Our target was coiled-coil-helix-coiled-coil-helix domain-containing protein 7 from Ixodes.

The target sequence: MSPTDAGKSRTRAEKATSQELNNPCLKEQKLSLKCLDDNGYDKEKCTFFFVNYNVCQKFWLSIMKERKGLGIEPALPPPEEREGIKKDRLYKAQKS

The starting nanobody, numbered sequentially like the target: QVQLQESGGGLVQAGGSLRLTCALSERISGNYALGWFRQPPGKEREFVASLLLQFGPTHYTDSVKGRFTISRDNAENTLYLQMNSLKTEDTAVYYCAASLGFALIEPEEYAYWGQGTQVTVSS

In silico complex, binder last:
């Protein structure tokens, strides 16, 4: 049990900030939630954003699993590395 | 690296139709988005439509829903924008774009851009 239970609102804010940093799909998630808010929670109108969010999650899960297998820490790349990793993995390299 | 080239723009009367074509110089594999953006005279570039590459769903800005259709020909490596019931406010330079990341509506998320094709809708 954490000795800092008195700071739960700060812990929640730290977790929200940590999830913003540790959620590589935060933009995609926010877009899907905004779509629902704008469309009265009509899921059919928001399929584009749900699929996009799911694809984003699967991509980063695969990166994390690979890094864990190689002993690389942190398993989730830090934010500043993520665009480079996307480019390398989503684009065909000249010699590949 | 992929190069994009738009064509099919021009002058059209309000109520008319145009089909824009975007040729991609090479196949893009993986989970990409292709999109159309436009820049009206004196305004910033704005989102029009996007399509997920794995024949997934599409998304449109509200002002074009029901009038514009984004589609793709996988065999020809070509993206289309069918524009029906055109209005004068649709006048803009239209750009196609490809995202290396996941499909987003912000221009900053698209890495590759065409040079644009002018669409002018007269009253």
């Amino acid at each position: 049990m954490s000795p800092t239970d008195a700071g739960k609102s700060r812990t929640r804010a730290e977790k929200a900030t940590s999830q913003e940093l540790n959620n590589p799909c935060l933009k995609e998630q926010k877009l899907s939630l905004k779509c629902l808010d704008d469309n009265g929670y009509d899921k059919e109108k928001c399929t584009f954003f749900f699929v996009n969010y799911n694809v984003c999650q699967k991509f980063w899960l695969s990166i994390m699993k690979e890094r864990k297998g190689l002993g690389i820490e942190p398993a989730l790349p830090p934010p500043e590395e993520r665009e480079g990793i996307k480019k390398d993995r989503l684009y065909k390299a000249q010699k590949s | 690296q992929v190069q994009l080239q738009e064509s099919g723009g021009g002058l059209v009367q309000a109520g008319g139709s145009l089909r824009l074509t975007c040729a991609l110089s090479e196949r893009i594999s993986g989970n990409y988005a292709l999109g159309w953006f436009r820049q009206p005279p004196g305004k910033e570039r704005e989102f029009v439509a996007s399509l997920l590459l794995q024949f997934g769903p599409t998304h449109y800005t509200d002002s074009v829903k029901g009038r514009f259709t984004i589609s793709r020909d996988n065999a020809e490596n070509t993206l289309y924008l069918q524009m029906n019931s055109l209005k004068t406010e649709d006048t803009a330079v239209y750009y196609c774009a490809a995202s290396l990341g996941f499909a987003l509506i912000e221009p900053e998320e698209y890495a590759y851009w065409g040079q644009g094709t002018q669409v002018t809708v007269s009253s």

Every structure here is a computer model, and every binding outcome is a prediction drawn from those models.

The first design swapped N to D at position 31, L to R at 51 and Y to L at 112. By the model, it was about as likely to bind as the start. The CDR1 and CDR2 swaps gave up contact with target V55 and F48, while L112 in CDR3 settled against target L90. Losses and gains may have cancelled, and the start remained the parent sequence.

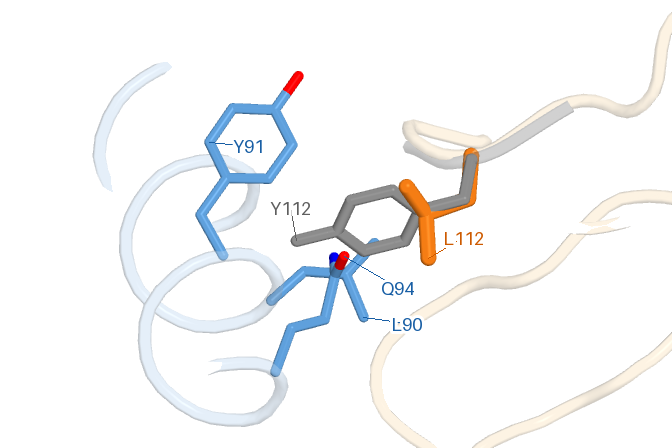
Y to L at 112 near target L90, Y91 and Q94, with the old binder laid onto the new pose, the old side chain gray, the new orange and the target blue. Each close-up shows one of several predicted models, with close polar atoms joined by dashes; the discussion ignores those that don't recur across predictions.

Next came S to T at position 29 and L to G at 100. The model judged this design more likely to bind, and both swaps were kept. Neither residue at 29, in CDR1, held a steady contact. In CDR3, leucine had rested on target K87, whereas glycine only grazed K86, K87 and L90. The contacts did not explain the gain.

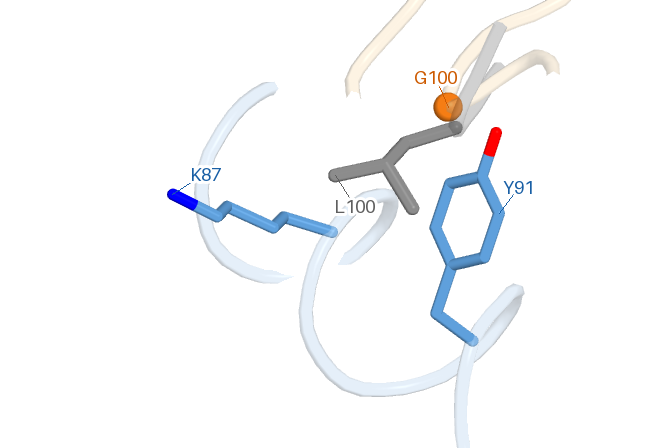
L to G at 100, with target K87 and Y91.

Then CDR3 took G to I at position 100, G to E at 101 and A to Y at 111. Predicted binding became more likely, making this the parent sequence. The pose shifted, and residues that had offered little now engaged the target: I100 met F59, K86 and L90, and E101 met V55. Y111 hydrogen-bonded to target E83 and lay against K86, K87 and L90, a plausible fit for an aromatic ring among leucine and lysine carbons. No one swap could claim the credit.

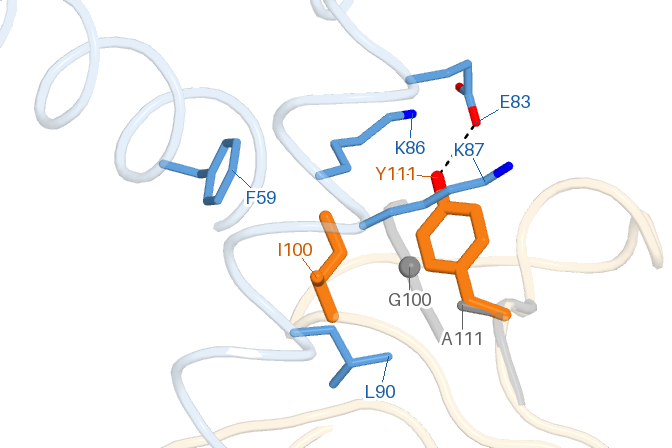
G to I at 100 and A to Y at 111 with target F59, E83, K86, K87 and L90, the old binder laid onto the new pose.

Swapping T back to S at position 29 left the modeled chance of binding about the same. Both residues hydrogen-bonded to the backbone of target A93, and serine added a bond to S96. The methyl group seemed to matter little, and the parent sequence kept threonine.

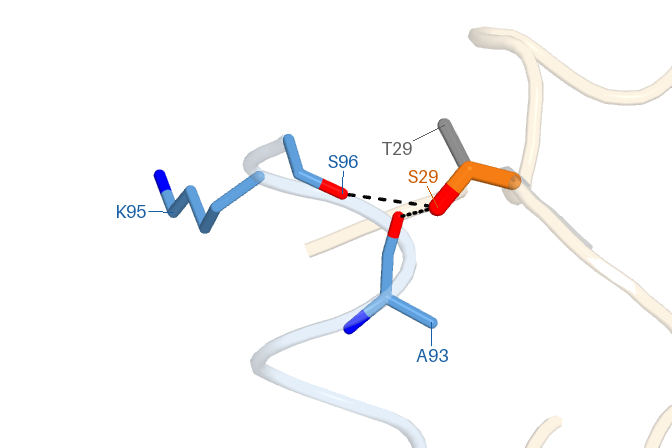
T to S at 29, with target A93, K95 and S96.

Another design combined P to W at position 57, I to R at 100 and E to W at 101. It was far less likely to bind, by the model, and was dropped. Binder P57, in CDR2, had sat against target T47, F48 and V51, and the other two against F59, L90 and V55. Bulky rings and a new charge may have disrupted these nonpolar contacts, but the model found no reliable placement to show it.

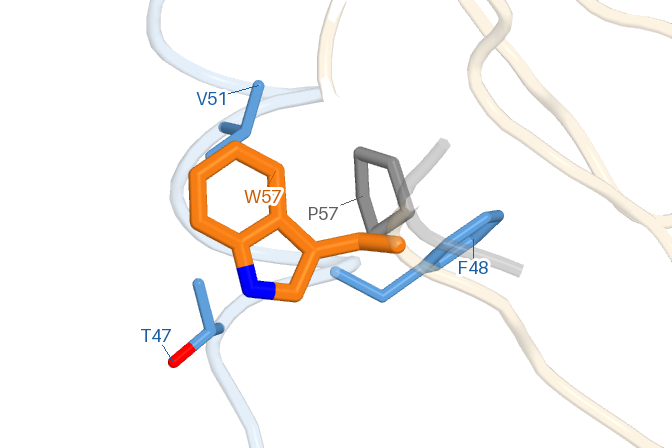
P to W at 57, with target T47, F48 and V51.

With E to D at position 101 alone, the model found binding less likely. Aspartate still touched target V55, but binder F102 lost target W60, and binder I28 lost target L90. Since the charge was unchanged, the shorter side chain may have altered how the loop sat. Glutamate stayed.

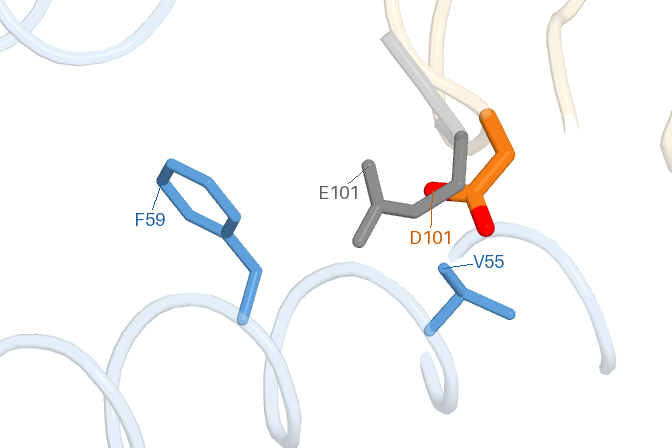
E to D at 101, with target V55 and F59.

We turn to F to L at position 102 with Y to F at 112. This design was far less likely to bind in the model, and neither swap was kept. Binder F102 had spanned target E28, V55, C56, F59, W60 and K86; leucine reached only C56 and K86. Without its hydroxyl, residue 112 lost target Q94, and CDR1 also let go of A93. An underfilled pocket at 102 was a likely contributor, though that swap was never tested alone.

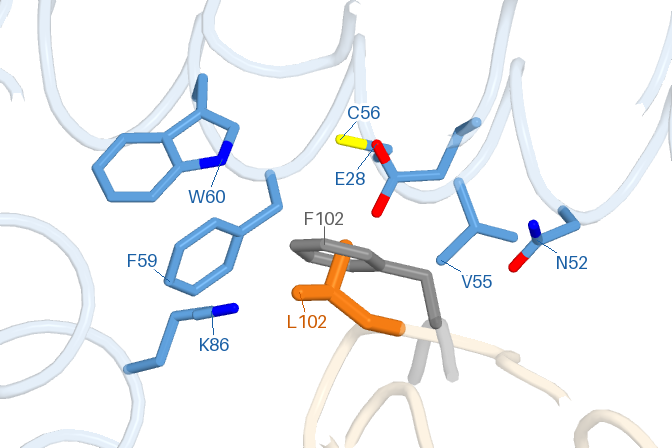
F to L at 102, with target E28, N52, V55, C56, F59, W60 and K86.

The next swaps were L to Y at position 52, S to Y at 99 and E to K at 108. Binding was predicted to be far less likely, and the parent sequence stood. Binder L52 had leaned on target F48 and N52, S99 had brushed L90, and E108 had no steady partner. The tyrosines may have caused crowding, but the new pose was too uncertain to read.

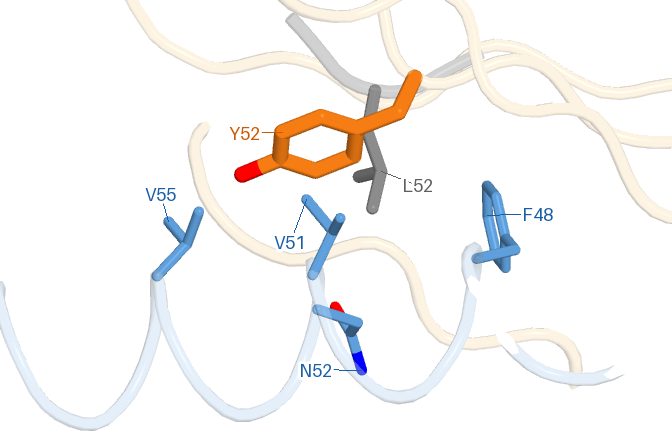
L to Y at 52, with target F48, V51, N52 and V55.

Then came E to N at position 101, L to V at 104 and Y to V at 111, all in CDR3. The model rated this design less likely to bind, so it was set aside. In a shifted pose, N101 left target V55 to hydrogen-bond with K86, and residue 104 traded target L31 for F48. V111 kept none of tyrosine's contacts, a loss that probably weighed heavily.

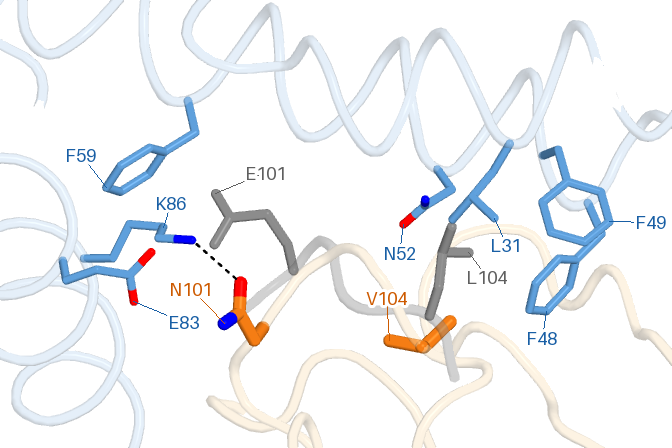
L to V at 104 and E to N at 101, with target L31, F48, F49, N52, F59, E83 and K86.

The following design swapped L to N at position 104 and I to L at 105. It was more likely to bind, by the model, and became the parent sequence. N104 kept leucine's contact with target L31 and added hydrogen bonds to E28 and N52, as an amide can both donate and accept. Where isoleucine had lacked a steady partner, L105 reached target F48 and F49. Either swap, or both, could have helped.

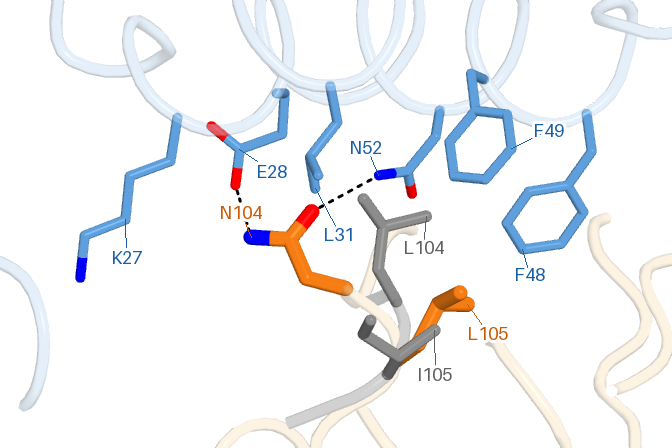
L to N at 104 and I to L at 105, with target K27, E28, L31, F48, F49 and N52.

After a single swap, A to L at position 103, the model made binding far less likely. The backbone hydrogen bond to target N52 survived, but neighboring binder N104 lost its bond to that residue and no longer lay against target E28 and L31. The larger side chain apparently displaced the loop, so alanine was retained.

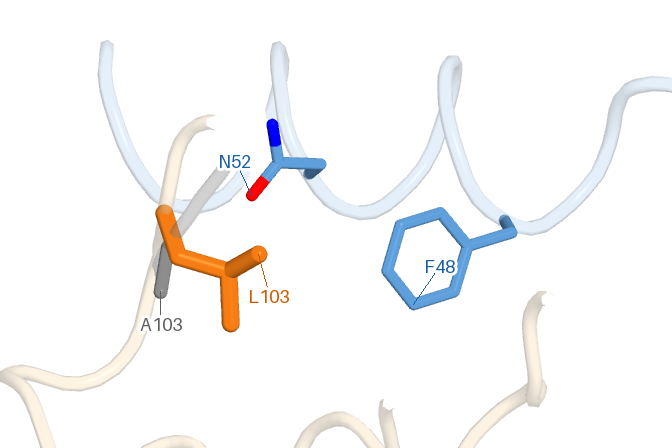
A to L at 103, with target F48 and N52.

S to L at position 99 gave a design predicted to be far less likely to bind, and it was discarded. Serine had only skimmed target L90, and leucine found no steady partner. Yet binder E101 lost target V55, and N104 lost its hydrogen bond to target E28. This suggested that a small residue at 99 helped to shape CDR3.

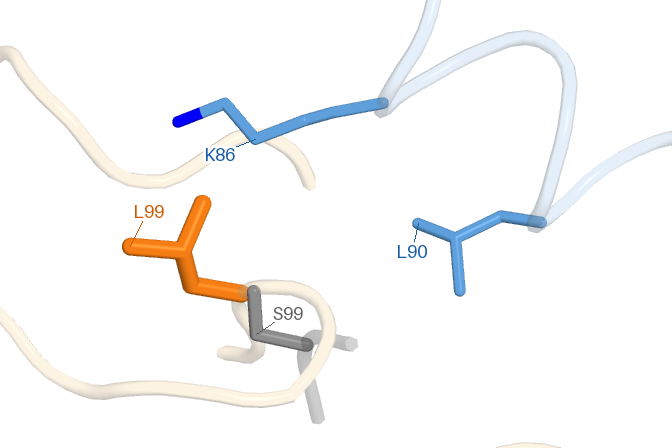
S to L at 99, with target K86 and L90.

Next were T to A at position 29 and L to T at 52. Binding became far less likely in the model, leaving the parent sequence in place. T29 had by now only grazed target S96, and alanine made no steady contact. Binder L52 had covered target F48, V51 and N52, but threonine reached only F48, probably too short and polar for that patch.

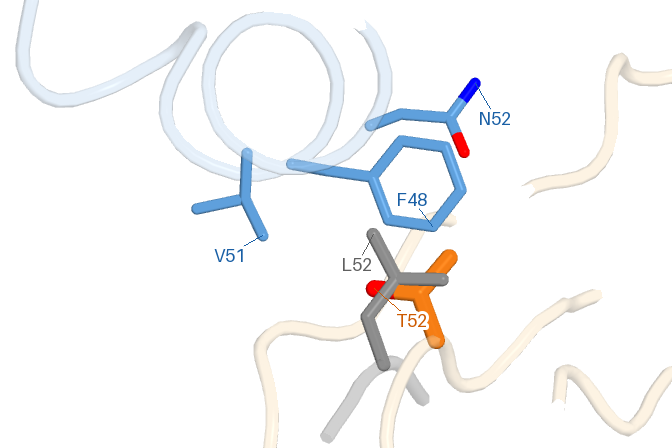
L to T at 52, with target F48, V51 and N52.

Another pairing was L to R at position 52 with I to P at 100. The model considered it far less likely to bind, and it was not kept. Arginine preserved leucine's contacts and even hydrogen-bonded to target N52, though it brought charge to a largely nonpolar surface. Proline held target L90 but lost F59 and K86, and binder L105 came off target F48. The new bond evidently did not compensate.

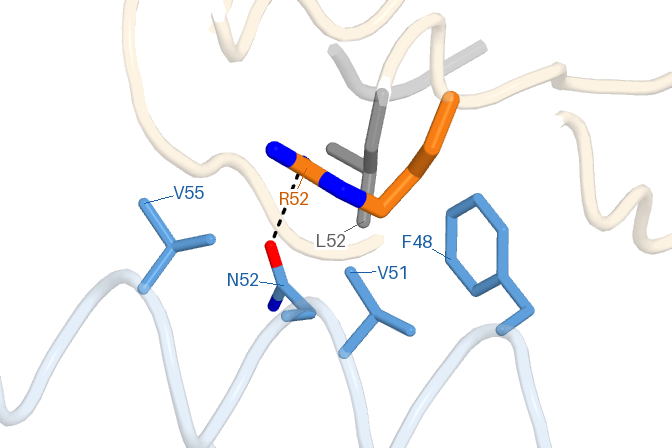
L to R at 52, with target F48, V51, N52 and V55.

Swapping E to K at position 26, in CDR1, made binding more likely by the model, and this became the parent sequence. Lysine itself only brushed target Q94 and K95, much as glutamate had brushed Q94. However, binder R27 gained a backbone hydrogen bond with K95, while binder V2 and I28 regained Q94 and L90. The benefit seemed indirect, since a lysine beside target K95 offered no charge pairing.

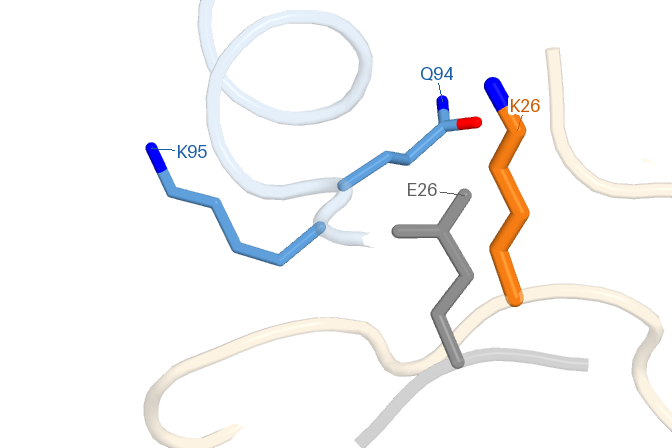
E to K at 26, with target Q94 and K95.

Then I to T at position 28 came with S to T at 50. This design was less likely to bind, the model said, and was dropped. In CDR2, residue 50 touched target F48 either way. Binder I28 had nestled against target L90 and A93, but threonine held neither, and neighboring hydrogen bonds to the backbone of K95 and A93 disappeared. That pointed toward the lost isoleucine, without isolating it.

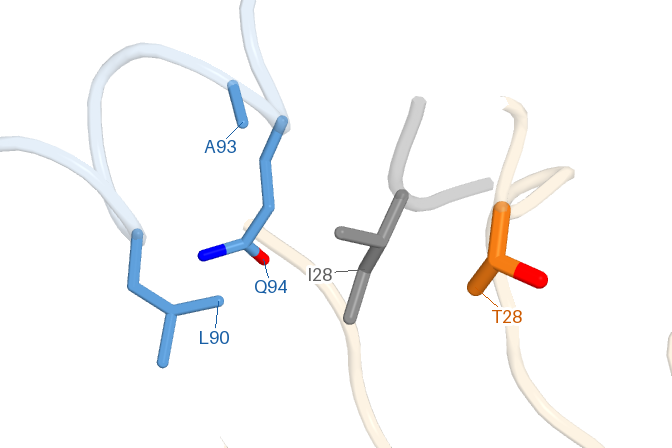
I to T at 28, with target L90, A93 and Q94.

The best design overall was therefore the one that added K26 to T29, I100, E101, N104, L105 and Y111. By the model it was far more likely to bind than the start, with a confidently predicted interface.

Its sequence: QVQLQESGGGLVQAGGSLRLTCALSKRITGNYALGWFRQPPGKEREFVASLLLQFGPTHYTDSVKGRFTISRDNAENTLYLQMNSLKTEDTAVYYCAASIEFANLEPEEYYYWGQGTQVTVSS

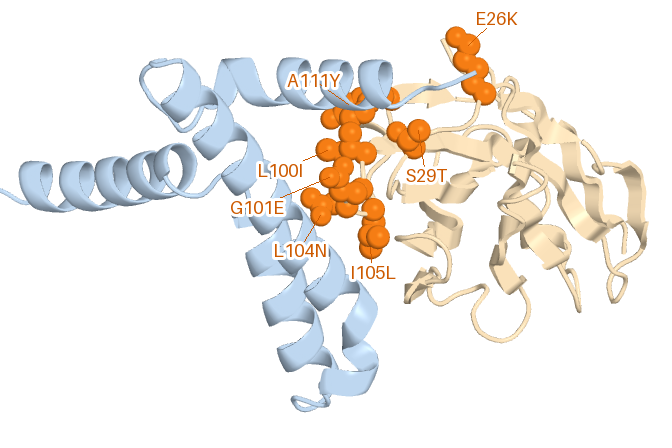
The final complex, with the target pale blue, the binder pale orange and side chains that differ from the start as orange spheres.

So what did this target want? The predictions favored a CDR3 with a large aromatic at 102 against target V55, C56 and F59, isoleucine at 100 against F59 and L90, and glutamate rather than aspartate at 101. They favored an amide at 104 for target E28 and N52, and tyrosines at 111 and 112, whose rings met L90 and whose hydroxyls could reach E83 and Q94.

Around target F48, they favored nonpolar side chains such as binder L52, P57 and L105. Along the target's tail, they favored binder I28, backbone hydrogen bonds from 27 and 29, and lysine over glutamate at 26. Many of these preferences rested on combined swaps. The clearest thing to avoid was bulk at binder positions 99 and 103, and designs that replaced L52 or shrank F102 or Y111 also fared poorly in the model.